The target is the Nudix hydrolase domain of the m7GpppN-mRNA hydrolase NUDT17 from Danio rerio: SRGVDVGVAVLLQSANQKLLLTRRASSLRSFPNVWVPPGGHVELDEKLLDAGLRELLEETGLNLSPDEICSRLLGLWESVYPPMLTIGLPKRHHIVTYILLKSSQTHLQIQASLRPDPAEVSACVWVDADLVKAVVSAVDGEKECVQIPADL

The starting binder is a nanobody, numbered sequentially along its chain: QVQLVESGGGSVQAGGSLRLSCAASGRTSSIDVMAWFRQAPGKERENVAVIVLKDGSTYYAESVKGRFTISRDNAKNTVYLQMNSLKPEDTAVYYCAALQIIRGPPPFLGLLIYWGQGTQVTVSS

Modelled complex:
Amino acid sequence: SRGVDVGVAVLLQSANQKLLLTRRASSLRSFPNVWVPPGGHVELDEKLLDAGLRELLEETGLNLSPDEICSRLLGLWESVYPPMLTIGLPKRHHIVTYILLKSSQTHLQIQASLRPDPAEVSACVWVDADLVKAVVSAVDGEKECVQIPADL
Amino acid sequence: QVQLVESGGGSVQAGGSLRLSCAASGRTSSIDVMAWFRQAPGKERENVAVIVLKDGSTYYAESVKGRFTISRDNAKNTVYLQMNSLKPEDTAVYYCAALQIIRGPPPFLGLLIYWGQGTQVTVSS
């Protein structure tokens, strides 16, 4: 079918400037062992921040309220899936919104509250911002940016 | 599979220099970013320097800016870390890392990370 899937990816930043990644469980059928930010599909009638917090809770056990964090929309990523120009028109458009969540806790304080779901997440790691900047730089210019209306 | 072999570690007096090398072999065409990390006893592993292979952009930890330089030789699939003006606090095991960016279906842009075995650097006062 044709449509637009909306996802959210959460860049949880600690007070001491580290970002959380989760490693996908080795038992998963797609993309096992890949390090990703917490995230997933935005459900019907769900606000982006709520979706991000729900996915964070489901994957890592962190139960953060909107009052405990500062949030900021960083941007979005668009892809066309499958990339099927040789087979016909693309069937799905995927838009992933990246949200920065800033916590007042250090990564060690947050680490103490992590309860990863082993069916989905095999490990968590905190990475420095410079590594994230390098990854972003490596993909810069590969995909079109699409604005998400603020009242989604 | 990507294999990474570090070399160049050793002991040096404060103020001295060392050059680390990291040779990559295997399926290296899929690697997007190379980096050096270090881990001192009792501390977490930390990123030291990063190089983006497609355009040569570099990033450095604040503690090493101006003293360390990451560079590459694409013909040999080798990345270097030139470490100048070494201090005792630079003492650590240094690890090379190769990052493959995975462009999968939403919601993610992800990373596979390959690590070397590490090489010891010791800086005496």

All structures and outcomes here are computed predictions, judged at the binding interface rather than measured.

The first variant makes two swaps in the binder's CDR3, I101F and L109Y. I101 rests against target V135 and V139, and L109 against target W77. Predicted binding is far weaker, so the starting design remains the template, the best design so far and the base for further swaps. The model cannot place this variant reliably. The larger rings may not fit, but neither can be singled out.

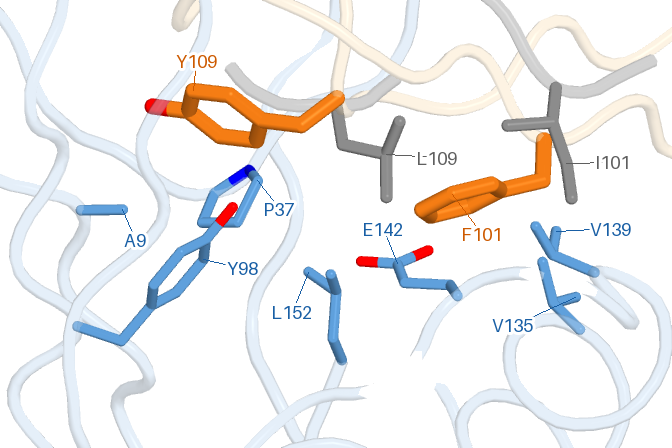
I101F and L109Y near target Y98, V135 and V139, with old side chains gray, new ones orange and target residues blue. Throughout, dashed lines are the polar contacts of just the one model drawn; the text counts only contacts that most of the models share.

I101L comes next, with G110S, also in CDR3. I101 lies on target V135 and V139, while G110 only grazes the target strand from V34 to V36. The variant scores below the template. Both new residues keep the same partners, but binder E44 loses its hydrogen bond to target H107, and CDR3 loses some packing on target F31 and V34. The swaps may subtly reseat the binder.

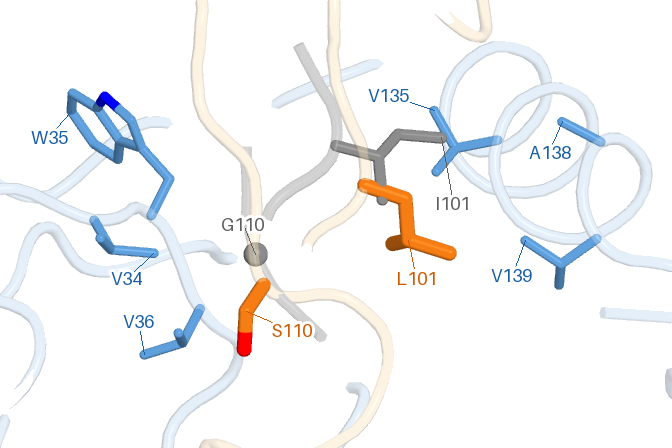
I101L and G110S beside target V34, W35, V135 and V139.

Y59S in CDR2 and P106Q in CDR3 replace residues that touch target A134 and H94, respectively. Predicted binding is about the same, and neither swap is kept. S59 only brushes target D130, and Q106 takes over the contact with target F31 from binder P105. Binder V33 now meets target A134, so gains and losses plausibly cancel.

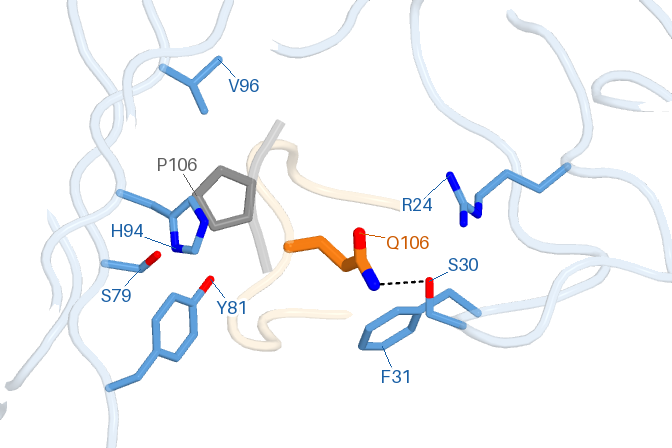
P106Q among target S30, F31, Y81 and H94.

Within CDR3, R103E alters an arginine that forms a salt bridge with target E142, and P106T alters the proline on target H94. The result is a predicted loss. T106 preserves its contact, but E103 only skims target F31. Reversing the charge is a likely cost, since glutamate cannot replace arginine as the partner of an acid, though losing the rigid proline could also matter.

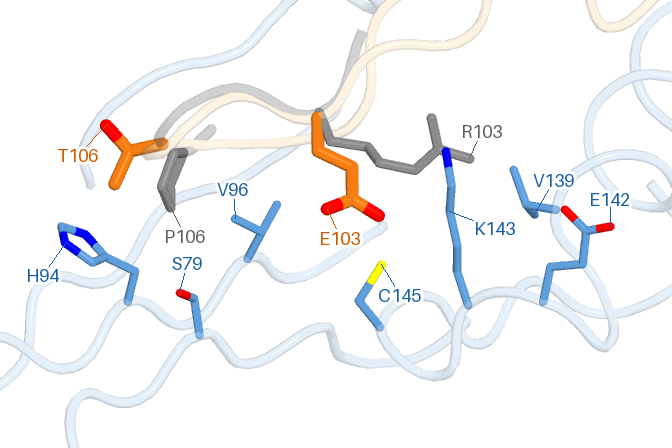
R103E and P106T with target H94, E142 and K143.

K54W and P106Y bring in two aromatic side chains. K54, in CDR2, hydrogen bonds to the target backbone at A138 and D140, and P106 sits on target H94. This variant is a poorer predicted binder. W54 bonds to the backbone of target S137 and leans on A138, while Y106 reaches target D5, G40 and H41 as well as H94. These added contacts do not explain the loss.

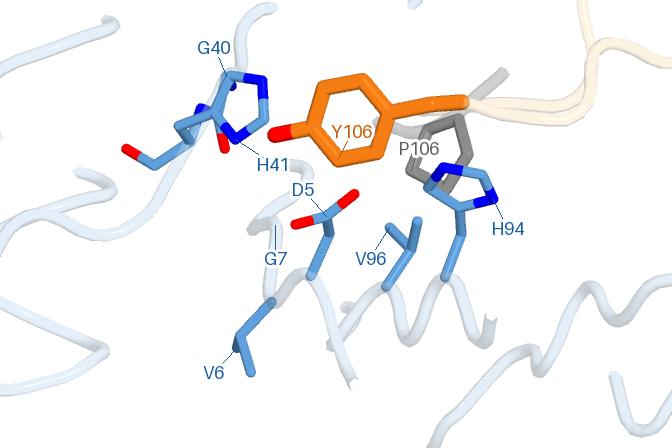
P106Y near target D5, G40, H41 and H94.

The CDR3 swaps I102P and L112Q change two residues lying against target V34, with I102 also touching target F31. By the model, the variant is less likely to bind. P102 holds both contacts, whereas Q112 makes only glancing contact with target N33 and V34. A polar amide probably covers the target's valine less well than leucine does.

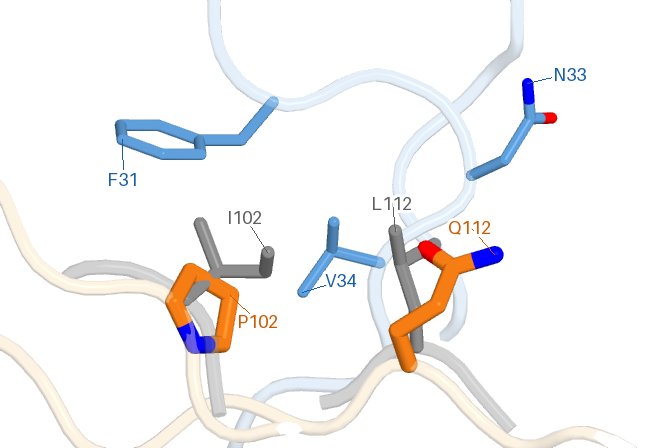
I102P and L112Q beside target F31, N33 and V34.

P105V and L111Y also fall in CDR3. P105 touches target F31, while L111 touches target V135 and shares a backbone hydrogen bond with target W35. Predicted binding is stronger, and both swaps enter the template. V105 stays on F31, and Y111 keeps the backbone bond while laying its ring against target L21 and W35. The broad ring may suit this hydrophobic patch, although replacing the proline could contribute too.

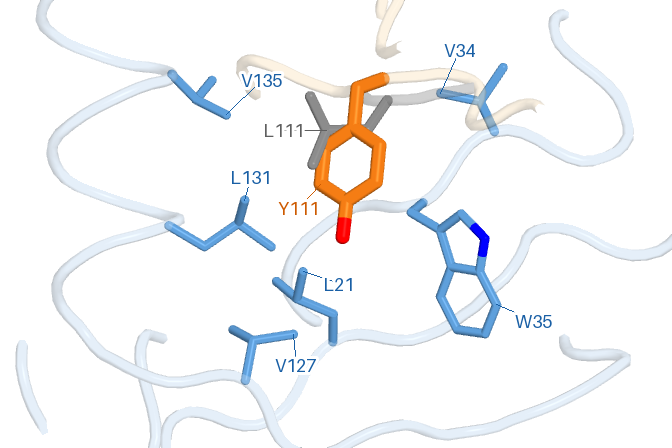
L111Y among target L21, W35, L131 and V135.

On this template, V33L lengthens a CDR1 residue that scarcely reaches target A134 and A138, and V105Y enlarges the residue on target F31. The variant scores above the template and replaces it. L33 settles onto A134, V135 and A138 of the target helix, and Y105 spans target R24, F31 and V36. Each appears to cover surface beyond the reach of valine, so either or both may be responsible.

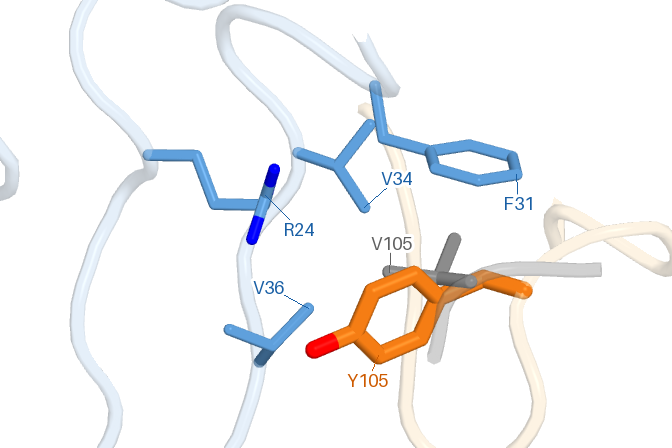
V105Y with target R24, F31, V34 and V36.

K54V is then paired with Y111Q. In the template, K54 bonds to the target backbone at S137, A138 and D140, and Y111 lies on target L21 and W35. A large predicted loss follows. V54 makes none of those bonds, and Q111 retains only its backbone bond to W35. Giving up a polar anchor and aromatic packing together probably accounts for the size of the drop.

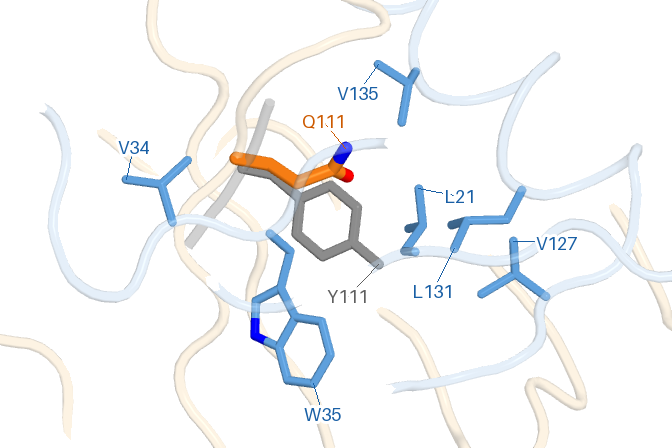
Y111Q near target L21, W35 and V127.

Y59D and Y111V replace two tyrosines, the first on target K133 and A134, the second on target L21 and W35. The variant scores far below the template. The binder shifts, with D59 close to the similarly charged target D130. V111 keeps its backbone bond but packs against target V135 instead. Charge repulsion and lost ring contacts are both plausible causes.

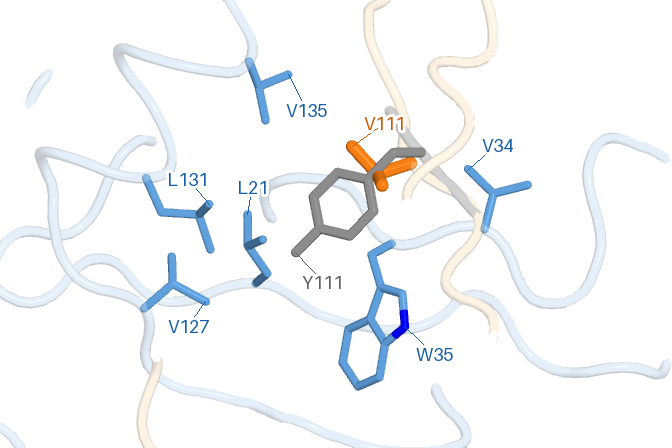
Y111V beside target L21, W35 and V135.

G104L adds a side chain where CDR3 only brushes target F31, and Y111M replaces the ring on target L21 and W35. Predicted binding is weaker. L104 contacts target R24, F31 and V36, but binder Y105 loses F31, and M111 keeps just the backbone bond. The leucine seems to compete for a patch that is already covered, while methionine does not reproduce the ring's packing.

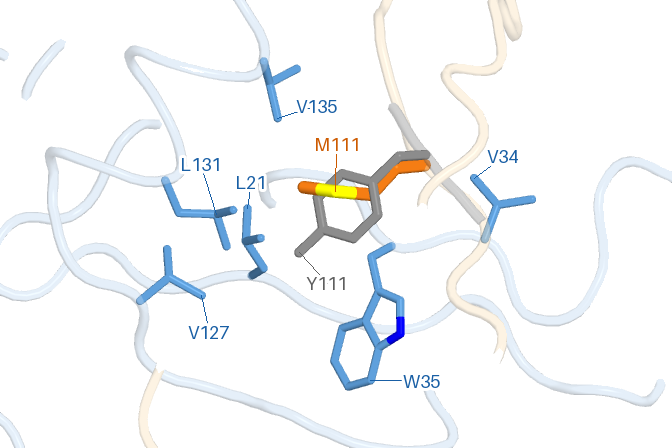
Y111M with target L21, V34 and W35.

L33G removes the side chain lying on target A134, V135 and A138, and P107V replaces a CDR3 proline on target P37 and Y98. By the model, this variant is far less likely to bind. No dependable binding arrangement emerges, leaving no contacts to interpret. Uncovering the helix and loosening CDR3 are possible reasons.

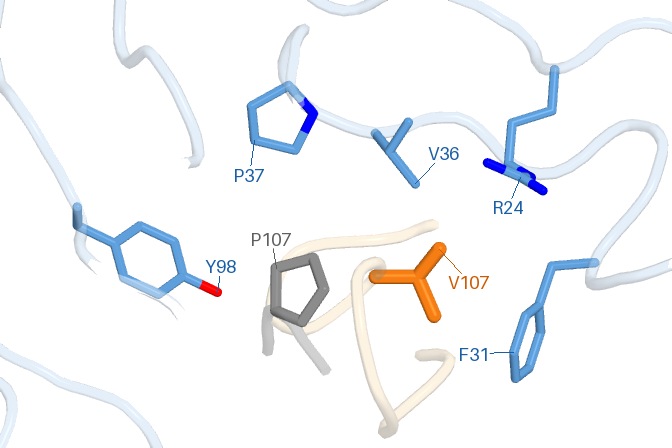
P107V near target V36, P37 and Y98.

P107S changes that same proline on target P37 and Y98, while Y111L returns the residue on target L21 and W35 to leucine. The variant scores about level with the template, which stays unchanged. S107 touches Y98 and hydrogen bonds to it, and L111 keeps its backbone bond and moves back onto target V135. Either the serine offsets the lost ring, or leucine serves nearly as well as tyrosine here.

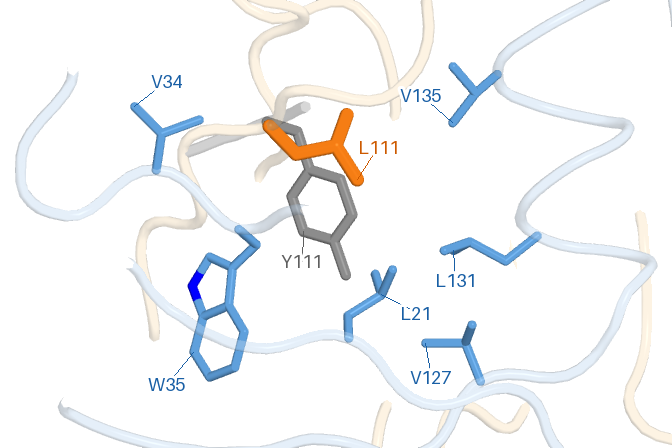
Y111L among target L21, W35, L131 and V135.

L33V and Y105L put smaller side chains at two positions. L33 lies along target A134, V135 and A138, and Y105 covers target R24, F31 and V36. The variant scores below the template. V33 reaches only A134, while L105 keeps F31 and picks up target V34 but gives up R24 and V36. Binder P107 also slips off target Y98. Reduced coverage of one or both patches is the likely cost.

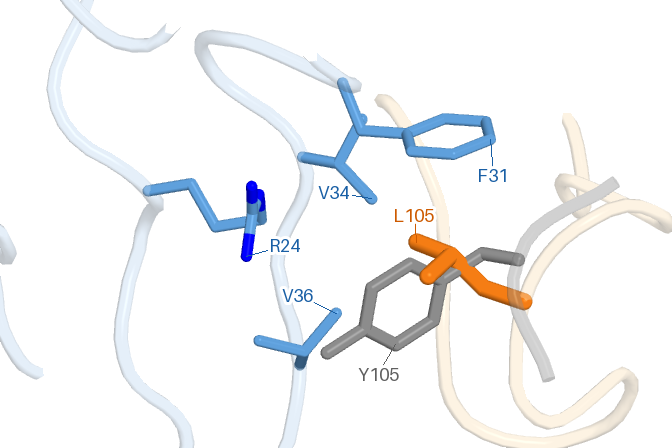
Y105L beside target R24, F31, V34 and V36.

Y111L appears again, now with L112N. Y111 contacts target L21 and W35, and L112 covers target N33 and V34. This combination is a poorer predicted binder. L111 again meets target V135, but N112 hardly reaches V34. Together with the earlier L112Q variant, this suggests that position 112 prefers a hydrophobic side chain, though neither swap is tested alone.

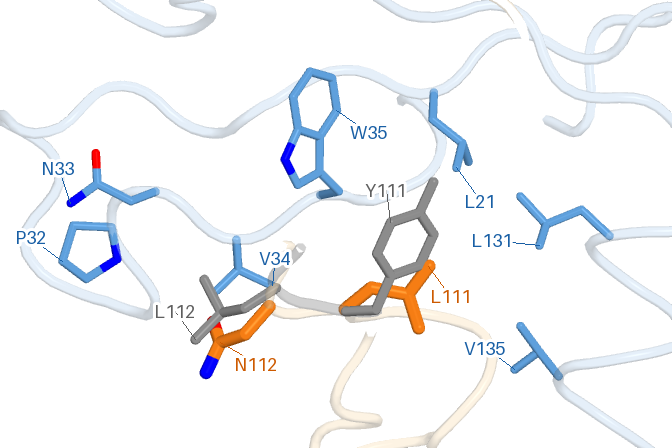
Y111L and L112N with target L21, N33, V34, W35 and V135.

I102P and P107Y add one proline to CDR3 and remove another. I102 touches target F31 and V34, and P107 touches target P37 and Y98. The result is a predicted gain, and this variant becomes the template. P102 keeps both partners, while Y107 rests on target V96. Elsewhere, binder Y59 gains a hydrogen bond to target S137, and binder I101 and Y111 add contacts with the same helix, though binder K54 gives up two of its bonds to the target backbone. Moving the proline may reshape the loop and seat the binder better. Since P102 is tolerated here, its earlier loss alongside L112Q may owe more to the glutamine.

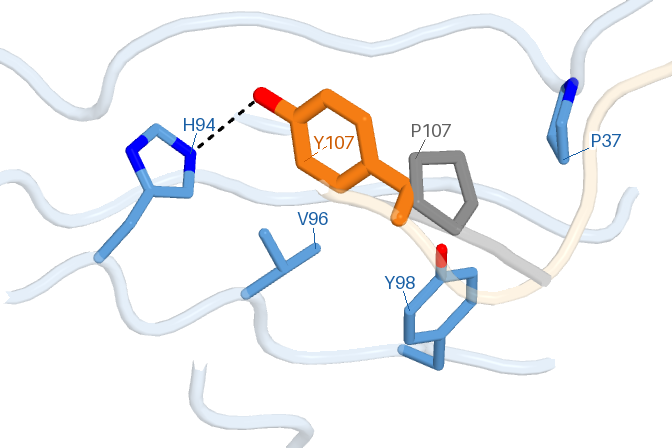
P107Y among target P37, H94, V96 and Y98.

P106D and F108Y flank binder Y107. P106 lies against target F31 and H94, while F108 nestles against target W77, Y98 and V136 and bonds to Y98 through its own backbone. Predicted binding is far weaker. The binder shifts: D106 stays on F31 and hydrogen bonds to target S30, Y108 moves over to target G40 and H41, and CDR1 and CDR2 lose some of their contacts with the target helix. The phenylalanine's largely hydrophobic site may have no room for a hydroxyl, though the new charge or lost rigidity at 106 could also drive the shift.

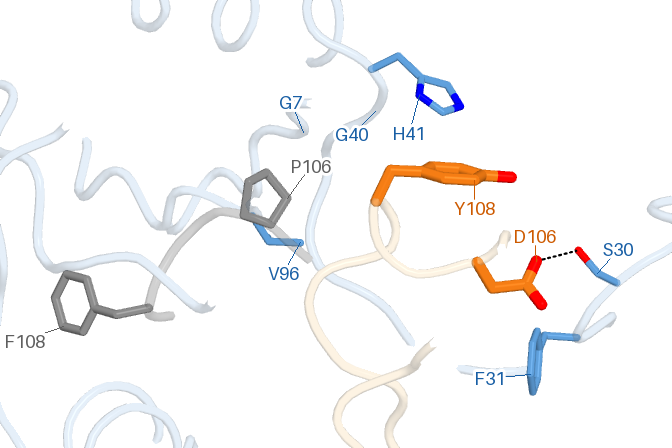
P106D and F108Y near target S30, F31, G40 and H41, with the old binder laid onto the new pose.

L33W and K54F place aromatic rings beside the target helix. L33 covers target A134, V135 and A138, and K54 bonds to the backbone of target S137 and touches A138. This variant is a far poorer predicted binder, and the model finds no reliable placement for it. Tryptophan may be too bulky for the space that leucine fills, and a phenylalanine side chain cannot supply the lysine's hydrogen bond.

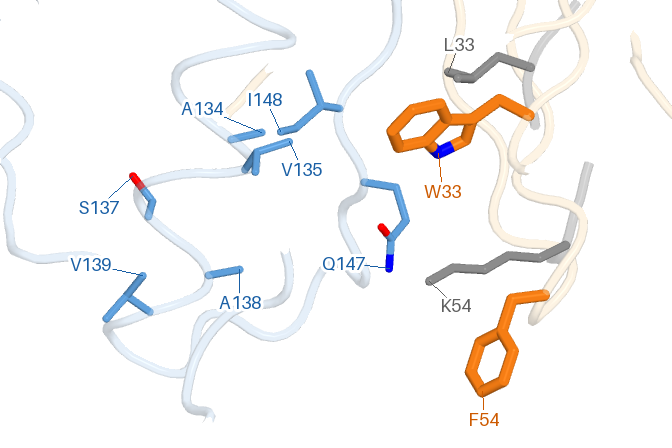
L33W and K54F beside target A134, V135, S137 and A138.

The best design overall carries V33L, I102P, P105Y, P107Y and L111Y. It scores far above the starting nanobody, and its interface is predicted with confidence: QVQLVESGGGSVQAGGSLRLSCAASGRTSSIDLMAWFRQAPGKERENVAVIVLKDGSTYYAESVKGRFTISRDNAKNTVYLQMNSLKPEDTAVYYCAALQIPRGYPYFLGYLIYWGQGTQVTVSS

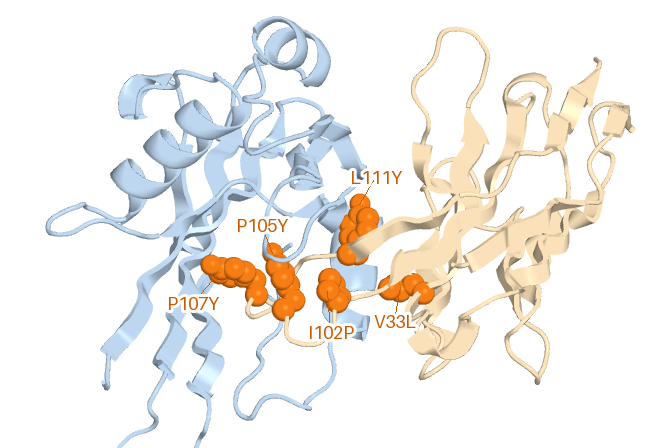
The whole final complex, with the target pale blue, the binder pale orange and the side chains that differ from the start as orange spheres.

Against this target, the predictions favor a mostly hydrophobic interface led by CDR3, although the swaps come in pairs and each single preference is an inference. On the target helix around A134, V135 and A138, they favor medium aliphatic side chains, with leucine at binder position 33 and isoleucine at 101. Over the target's strands and the F31 loop, they favor rings: binder Y105 on target F31 and V36, Y107 on target V96, F108 on target W77 and Y98, and Y111 on target L21 and W35. Position 111 also holds a backbone bond to W35, and leucine may serve there too. Binder P102 and L112 cover target V34, and binder L109 lies against target P37, V132 and V135. Around this core, binder K54 and Y59 hydrogen bond to target S137, and the framework residue E44 to target H107.

The predictions disfavor variants with acids at binder positions 59 and 103, near target D130 and E142, and those with polar amides at 111 or 112. They also count against glycine or tryptophan at 33, a hydrophobic replacement for K54, and extra bulk at 101, 104, 108 or 109. What they favor is a side chain sized to its own patch of the target, leaving its neighbors' contacts in place.